# Designing a nanobody against ELP6

The target is human Elongator complex protein 6 (ELP6): MFVELNNLLNTTPDRAEQGKLTLLCDAKTDGSFLVHHFLSFYLKANCKVCFVALIQSFSHYSIVGQKLGVSLTMARERGQLVFLEGLKSAVDVVFQAQKEPHPLQFLREANAGNLKPLFEFVREALKPVDSGEARWTYPVLLVDDLSVLLSLGMGAVAVLDFIHYCRATVCWELKGNMVVLVHDSGDAEDEENDILLNGLSHQSHLILRAEGLATGFCRDVHGQLRILWRRPSQPAVHRDQSFTYQYKIQDKSVSFFAKGMSPAVL

The starting nanobody, numbered sequentially along its chain: QVQLVESGGGLVQAGGSLRLSCAASGFTFSKYAMAWFRRAPGKEREFVAAISRSGGSTFYTDSVKGRFTISRDHAKNTVSLQMNSLRPEDTAVYYCAADTSGFYLVEPDEYDYWGQGTRVTVSA

Backbone model:
């Protein structure tokens, strides 16, 4: 996890609020460092994590996780991490002779829009155990990334329904957290991307948006991070708040530089 | 060089209608979410309505839901606000705004570009 990002978010693994949906998005830059941050953060918080990785391999996240001080292999072996590897599973699902039920079965046929099997997988992965001991602090769902579902022919409404059911189960019922990544295509003709982004923003408590710089990439600044608090935890603050920072990505850290604070006052 | 120019303001009786228009130039209109804000005398600017880049998503503050409709025309580079069933409380200067984030946002500081405003007066 990135300590400087924790400082900007005013949180640590032992103090994280529960019941939240966090939207991660990127435009003209790679925002995947945010996914790695939250994955390592919640593993260090001793949370039960269900990670739906629709493009990148387990090995990819494991290599980066090691740099951030977590062993994804050990987390999976001890039952803390449930990892769904979409690319590997897509091969298995497509070539499966018996067509057995699968969380990703929408990959096999033209029944696009049916995400119920994926939702059932998430629900089963994060349901409380019957041991009477709290092994894990709370459940967490991570999805990297929802834009893949649009690319595979799902409608934005179907993806939003899936997230609504997950939020009702993970955030409301189980008092857990969700983190989802969506790529902003930047194309106004991409209505489904636009509908998905705006629909998720209505459901989100925190939005982190990584943007490419208008002047392009430079040695000392890699992008701009906009942080939007929609429903902050403090009782005295009921308005949206927005902050913007420039950032530089390094091998094991991310540095942030204040651009300005934009309070909701005029 | 970026310009947002509002028009269509004026005086109207309560229960009447007005249509505001905002002409955009100097930027790629289709890459921006568009919004209307208003400032009543002695008050701060407040969010009224927003529309996504594609026009596929709209959002309204509670006090105008069902009365106001935001729309955009990519061919004309305009965003419009149809205001029906106007009330004296709707009296304000109305501002058009544009944002590159792709989200609609309710906070004025999140918008990159602003128009000069058009005055709407609703008489009792």
């Amino acid at each position: 996890m990135f300590v400087e990002l924790n400082n900007l978010l005013n949180t640590t693994p032992d103090r994280a609020e529960q019941g939240k949906l966090t939207l991660l998005c990127d435009a003209k830059t790679d925002g995947s460092f945010l996914v790695h941050h939250f994955l390592s953060f919640y593993l260090k918080a001793n949370c039960k994590v269900c990670f739906v990785a629709l493009i990148q391999s387990f090995s990819h996240y494991s290599i980066v996780g090691q740099k951030l001080g977590v062993s994804l292999t050990m987390a999976r072996e001890r039952g803390q991490l449930v990892f769904l590897e979409g690319l590997k599973s897509a091969v298995d699902v497509v070539f499966q002779a018996q067509k057995e039920p699968h969380p990703l079965q929408f990959l096999r046929e033209a029944n696009a829009g049916n995400l119920k099997p994926l939702f059932e997988f998430v629900r089963e992965a994060l349901k409380p155990v019957d041991s009477g001991e709290a092994r894990w602090t709370y459940p967490v769902l991570l999805v990297d990334d929802l834009s893949v579902l649009l690319s595979l022919g799902m409608g934005a409404v179907a993806v939003l329904d899936f997230i609504h059911y997950c939020r009702a189960t993970v955030c409301w019922e189980l008092k857990g957290n969700m983190v989802v990544l969506v790529h902003d295509s930047g194309d106004a003709e991409d209505e489904e991307n636009d509908i998905l982004l705006n629909g998720l923003s209505h459901q989100s408590h925190l939005i982190l948006r990584a943007e490419g710089l208008a002047t392009g990439f430079c040695r000392d600044v890699h992008g701009q991070l906009r942080i939007l608090w929609r429903r902050p935890s403090q009782p005295a603050v009921h308005r949206d708040q927005s902050f913007t920072y420039q950032y530089k990505i390094q091998d094991k850290s991310v540095s942030f530089f204040a651009k300005g604070m934009s309070p909701a006052v005029l | 060089q970026v310009q947002l120019v509002e028009s269509g303001g004026g005086l109207v009786q309560a229960g009447g209608s007005l249509r505001l228009s905002c002409a955009a130039s100097g930027f790629t209109f289709s890459k921006y979410a568009m919004a209307w804000f208003r400032r009543a005398p002695g008050k701060e600017r407040e969010f009224v309505a927003a529309i996504s880049r594609s026009g596929g998503s709209t959002f309204y503050t509670d006090s105008v839901k069902g009365r106001f409709t935001i729309s955009r025309d990519h061919a004309k580079n305009t965003v419009s606000l149809q205001m029906n069933s106007l009330r004296p409380e709707d009296t304000a200067v109305y501002y058009c705004a544009a944002d590159t984030s792709g989200f609609y946002l309710v906070e004025p500081d999140e918008y990159d570009y602003w128009g000069q405003g058009t005055r709407v007066t609703v008489s009792a």

Every structure and outcome here is computed rather than measured, with binding judged from predicted interfaces.

## Trial 1

The starting binder has no reliable placement on the target. What happens with the mutations F27->R and K31->R in CDR1 and S57->Y in CDR2?

Result: The design is predicted to bind far more tightly and becomes the baseline. Y57 rests against target N198 and G199, R31 lies near the similarly charged target K28, and R27 has no stable partner. An aromatic ring covering a helix at a glycine is a plausible gain, though this trial does not isolate it.

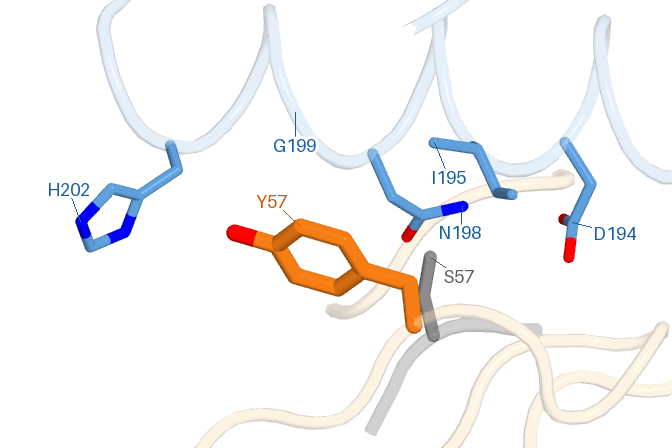
S57->Y near target D194, N198, G199 and H202, with the old side chain gray, the new one orange and target residues blue. Throughout, dashed lines are the polar contacts of just the one model drawn; the text counts only contacts that most of the models share.

## Trial 2

Binder Y57 covers target N198 and G199. What does Y57->T do, keeping a hydroxyl but removing the ring?

Result: The mutation is predicted to be strongly deleterious. The binder loses its defined placement, probably because threonine is too short to cover that helix surface.

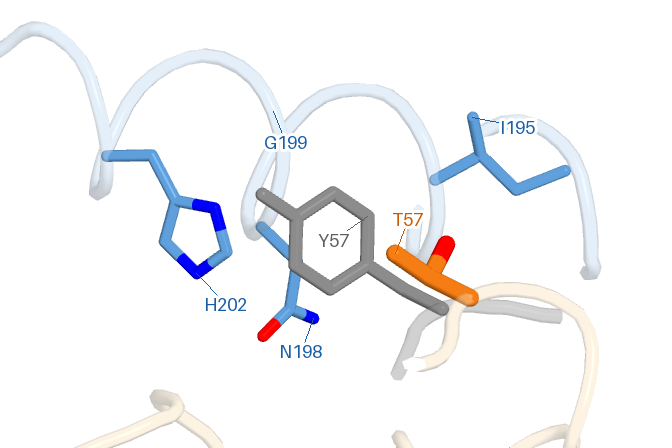
Y57->T beside target I195, N198, G199 and H202.

## Trial 3

In CDR2, S54 sits against target E191 and D194, hydrogen bonding to D194 through both backbone and side chain. How does S54->T fare?

Result: A weaker binder is expected, and no dependable docking emerges. The extra methyl group may crowd a snug polar contact.

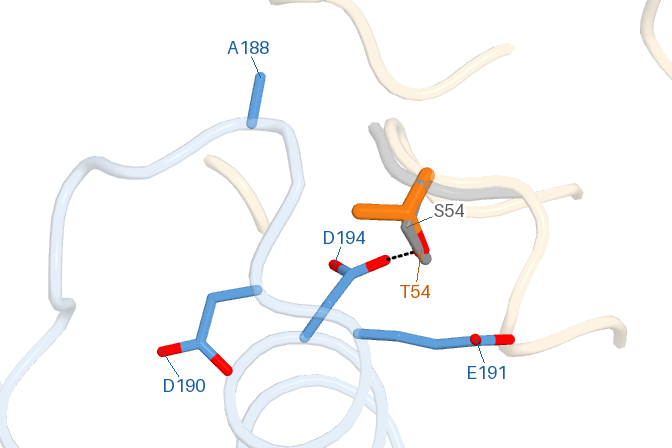
S54->T among target A188, D190, E191 and D194.

## Trial 4

In CDR3, L105 grazes target R226 and L228, while V106 grazes target R230 and D240. What follows from L105->M with V106->T?

Result: The pair is predicted to be beneficial, and both join the baseline. M105 settles against target L228, while T106 only brushes target R230. Flexible methionine may reach the hydrophobic leucine more easily, but either mutation could contribute.

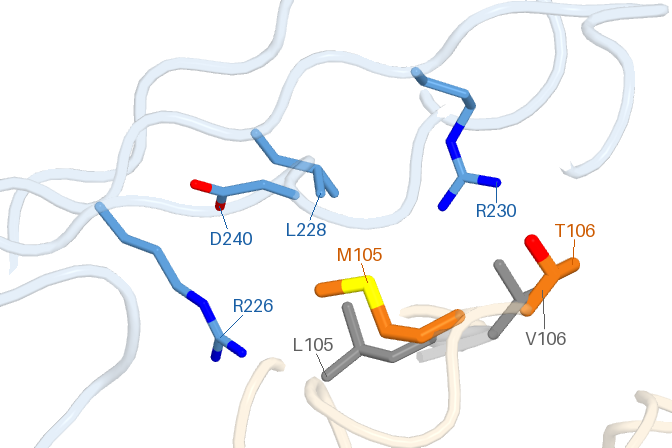
L105->M and V106->T with target R226, L228, R230 and D240.

## Trial 5

Binder Y104 lies against target H202 and R230, hydrogen bonding to H202 and, through its backbone, to target N198 and R230. M105 contacts target L228, and E107 skims target R239. What about Y104->W, M105->L and E107->S together?

Result: This variant is predicted to bind more weakly. L105 still meets target L228 and S107 meets target D240. W104 leans on target N198 and H202 but lacks the hydrogen bonds to H202 and R230, which may explain the decline.

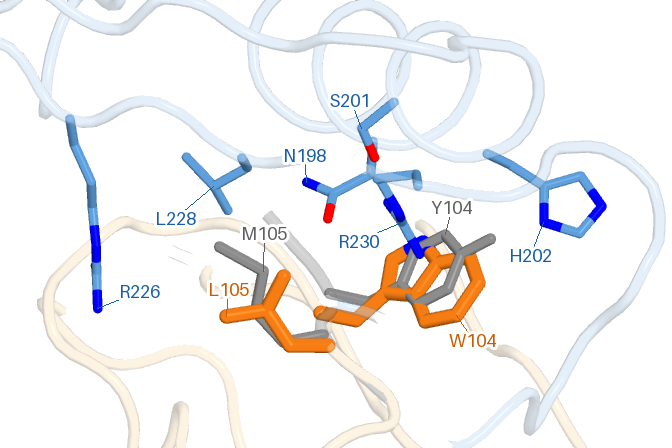
Y104->W and M105->L near target N198, H202, L228 and R230.

## Trial 6

The backbone of binder S101 hydrogen bonds to target R209. What if M105->L and E107->S come with S101->T instead?

Result: The combination is predicted to be neutral, so the baseline stands. T101 keeps the bond and adds packing with target R209 and R226. Binder S107 and T106 bond to target D240, but L105 makes only glancing contacts and Y104 loses its packing against target R230. Gains and losses may cancel.

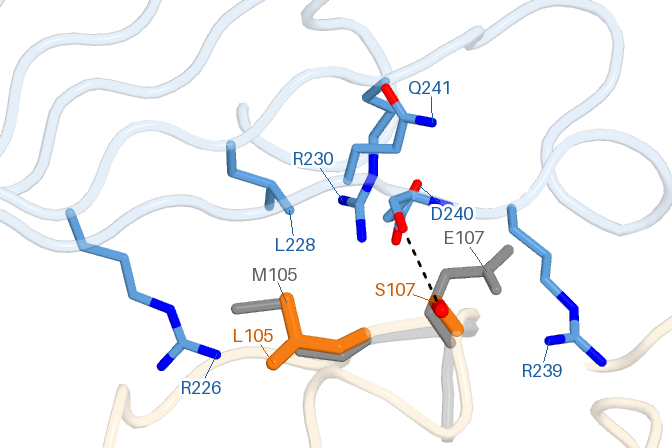
E107->S and M105->L near target L228, R230, R239 and D240.

## Trial 7

Binder R53 forms salt bridges with target D184 and D194, Y104 engages target N198, H202 and R230, and D109 has no lasting contact. Where do R53->H, Y104->S and D109->Y lead?

Result: A much weaker binder is expected, with no trustworthy placement. Removing a positive charge from an acidic patch and a ring from a packed surface could each be costly.

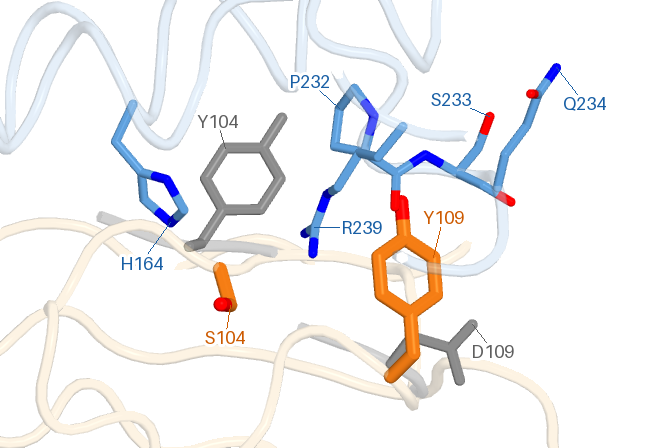
Y104->S and D109->Y, with the old binder laid onto the new pose, near target H164, P232, S233, Q234 and R239.

## Trial 8

Binder Y57 lies on target N198 and G199, and the S101 backbone bonds to target R209. How do Y57->S and S101->D compare with the baseline?

Result: Together they are predicted to be highly deleterious, leaving the docking uncertain. Aspartate might seem suited to a nearby arginine, but trial 2 suggests that losing the Y57 ring could be enough to explain this.

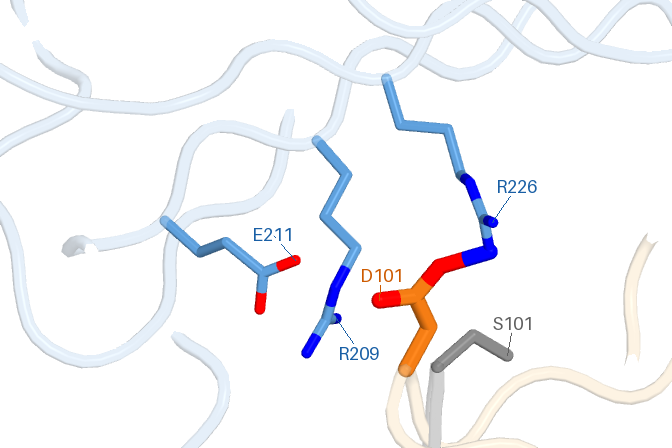
S101->D beside target R209, E211 and R226.

## Trial 9

Neither A33 in CDR1 nor K65 in the framework holds a target contact, and E107 just reaches target R239. What comes of A33->V, K65->E and E107->S?

Result: Tighter binding is predicted, and all three enter the baseline. V33 and E65 remain without partners, while S107 nestles against target R239 and D240. The T106 backbone now bonds to target D240, and F103 reaches target L23. Small serine may let the loop approach more closely, although it brought no net gain with different companions in trials 5 and 6.

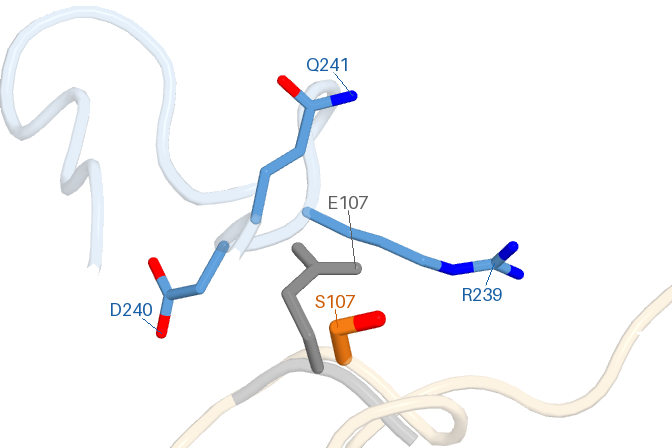
E107->S beside target R239, D240 and Q241.

## Trial 10

Binder R27 has no regular partner, and T100 lightly touches target R209. What is the effect of R27->F with T100->Y?

Result: The design is predicted to bind far more weakly and cannot be placed reliably. A bulky ring at position 100 may disturb CDR3, but the contacts do not establish a cause.

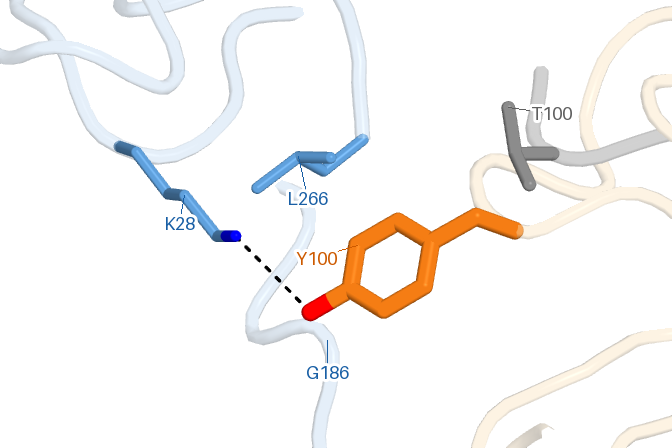
T100->Y with target K28, G186 and L266.

## Trial 11

Binder F103 sits among target L23, C25, L197, S201, I207 and R209. S54 bonds to target D194, M105 meets target L228, and D109 is unengaged. What do S54->H, F103->V, M105->W and D109->L produce?

Result: The set is predicted to be severely deleterious. The binder shifts, bringing W105 onto target D194 and N198, and L109 onto a patch including target L228 and D240. Binder positions 52 and 54 lose their hydrogen bonds to target D194, R53 loses its bridge to target D184, and V103 lacks the former ring's packing. The new contacts apparently cannot replace these.

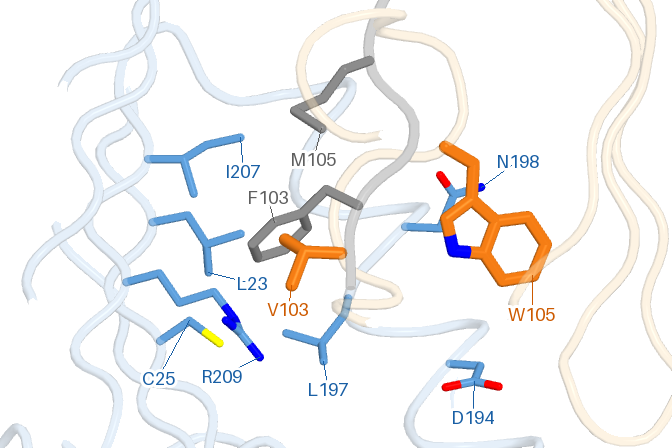
F103->V and M105->W among target L23, C25, D194, L197, N198, I207 and R209.

## Trial 12

Binder M105 rests on target L228. What does M105->F do alone?

Result: Much weaker binding is predicted, without a settled pose. Hydrophobicity seems insufficient here, since a rigid ring may not fit where a flexible chain does.

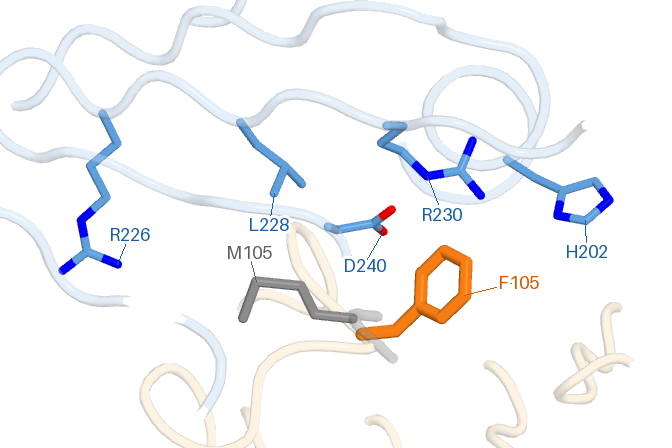
M105->F near target R226, L228, R230 and D240.

## Trial 13

Binder F103 occupies its largely hydrophobic pocket, S30 brushes target A188, and E110 bridges to target R226 and bonds to target S242. Binder R27 and D109 lack partners. How do R27->F, S30->R, F103->Y, D109->E and E110->D play out?

Result: A slightly stronger binder is expected, and it becomes the baseline. R30 packs against target A188, while Y103 trades target L23 and C25 for L228. The longer E109 forms a salt bridge with target R239, whereas the shorter D110 keeps a bond to target S242 but loses R226. These exchanges may explain the modest gain. F27 remains unengaged and seems tolerated, pointing toward T100->Y as the trouble in trial 10.

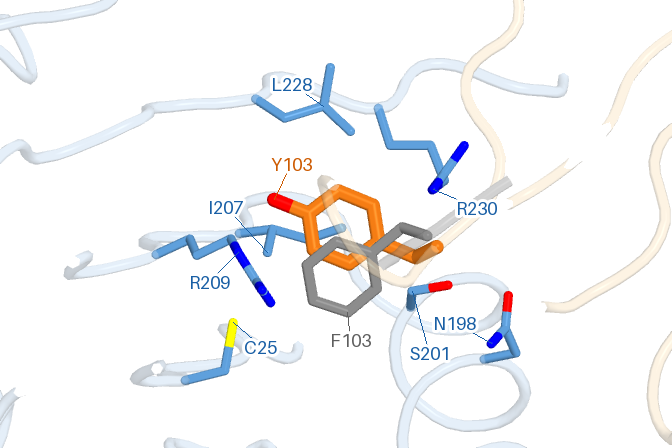
F103->Y among target C25, S201, I207, R209 and L228.

## Trial 14

Binder R31 is close to another positive residue, target K28. What changes with R31->Y?

Result: The mutation is predicted to be neutral and is not kept. Y31 removes the like-charge pairing and contacts target A188, and binder T106 gains a bond to the target H238 backbone. The repulsion was perhaps minor.

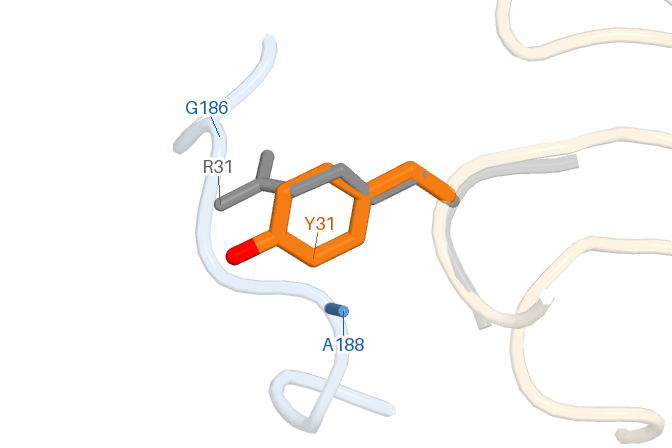
R31->Y beside target G186 and A188.

## Trial 15

Binder E109 pairs with target R239, D110 bonds to target S242, and framework T61 has no steady partner. What about T61->E, E109->D and D110->E?

Result: Predicted binding is essentially unchanged, and the baseline stays. E61 and D109 make no persistent contact, while E110 adds packing against target S242, possibly offsetting the lost salt bridge.

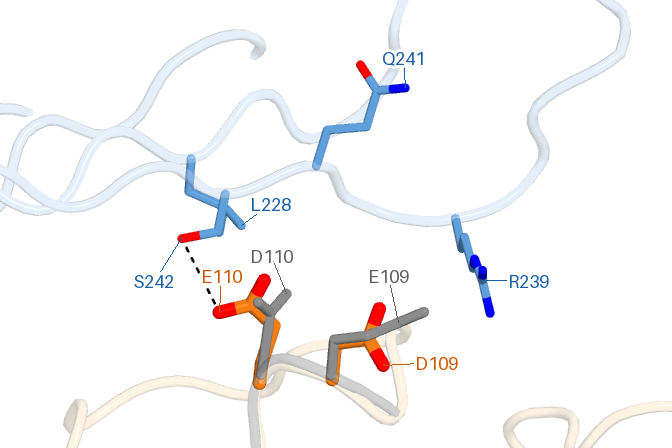
D110->E and E109->D near target L228, R239, Q241 and S242.

## Trial 16

The backbone of binder G102 hydrogen bonds to target N198. What happens when G102->T adds a side chain?

Result: The mutation is predicted to be strongly deleterious. Yet T102 keeps that bond, meets target D184 and L197, and bonds to target R209. Elsewhere, framework E44 loses its salt bridge with target R239. The contacts do not readily explain so large a drop, but the loop may need glycine's small size or backbone freedom.

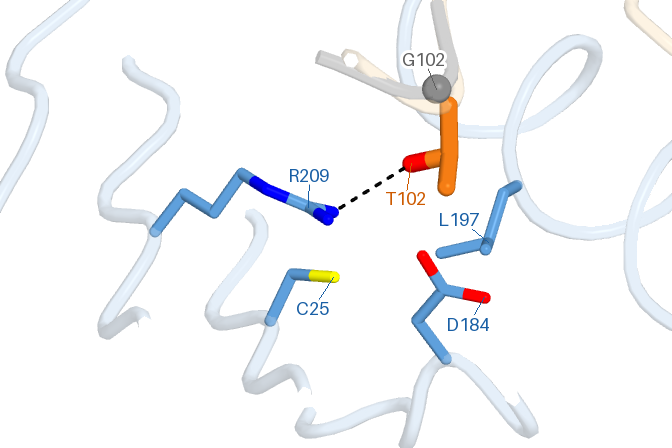
G102->T among target C25, D184, L197 and R209.

## Trial 17

With binder R31 near target K28 and E109 bridging to target R239, how do R31->T and E109->D fare?

Result: The pair is expected to give a weaker binder. T31 only grazes target A188, and D109 scarcely reaches target R239. Binder E44 also loses its bridge to R239 and T106 its backbone bond to target D240, although binder D112 gains a bridge to target R226. A looser hold on the target's R239 loop is a plausible cause.

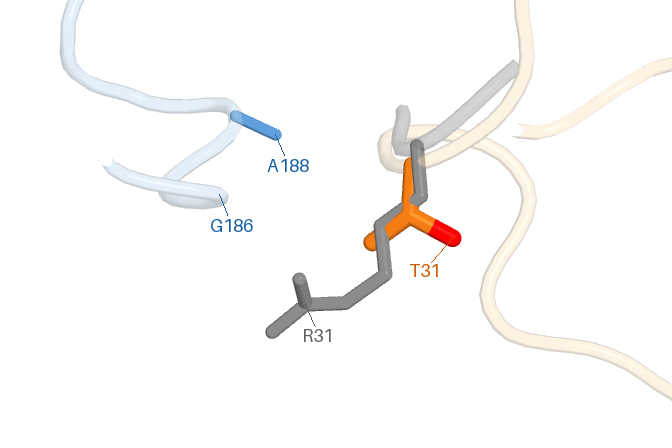
R31->T beside target G186 and A188.

## Trial 18

In CDR2, F59 lies against target H202, while binder E109 and D110 engage target R239 and S242. What results from F59->H, E109->D and D110->E?

Result: The set is predicted to be neutral, leaving the baseline in place. H59 only skims target H202 and D109 loses its partner, but E110 gains packing and another hydrogen bond at target S242. As in trial 15, the longer acid at 110 may compensate.

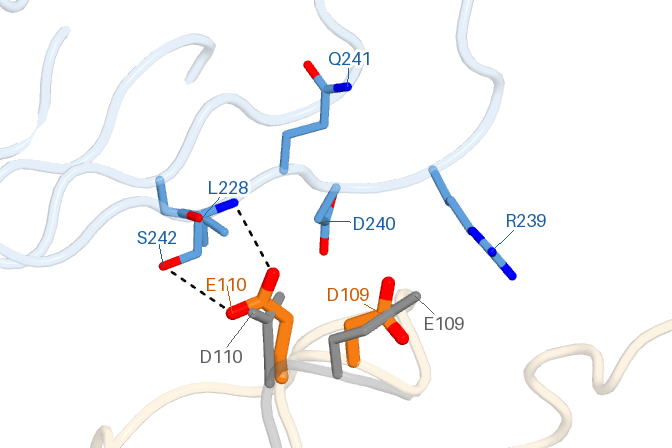
D110->E and E109->D near target L228, R239, D240 and S242.

## What ELP6 wants from a binder

The best design comes from trial 13 and is predicted to bind far more tightly than the start. It carries S30->R, K31->R, A33->V, S57->Y, K65->E, F103->Y, L105->M, V106->T, E107->S, D109->E and E110->D.

Its sequence: QVQLVESGGGLVQAGGSLRLSCAASGFTFRRYVMAWFRRAPGKEREFVAAISRSGGYTFYTDSVEGRFTISRDHAKNTVSLQMNSLRPEDTAVYYCAADTSGYYMTSPEDYDYWGQGTRVTVSA

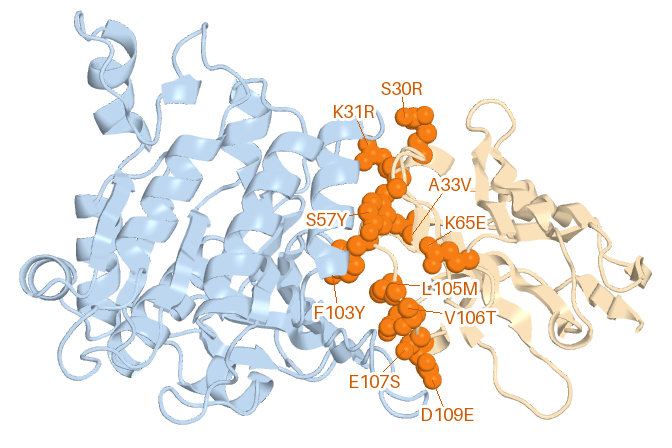
The final complex, with the target pale blue, the binder pale orange and side chains that differ from the start as orange spheres.

In CDR2, the predictions favor a positive R53 facing target D184 and D194, a small S54 bonding to D194, and an aromatic Y57 over target N198 and G199.

In CDR3, they favor glycine at 102, an aromatic ring at 103 against target L197 and I207, tyrosine at 104 beside target H202, and flexible methionine at 105 on target L228. Small polar residues at 106 and 107 appear to suit target D240, and acids at 109 and 110 suit target R239 and S242, though these were changed only in combinations.

The predictions disfavor threonine at binder positions 54, 57 and 102, a ring at 105, and probably bulk at 100. Extra contacts alone do not ensure tighter predicted binding, especially when they displace existing ones.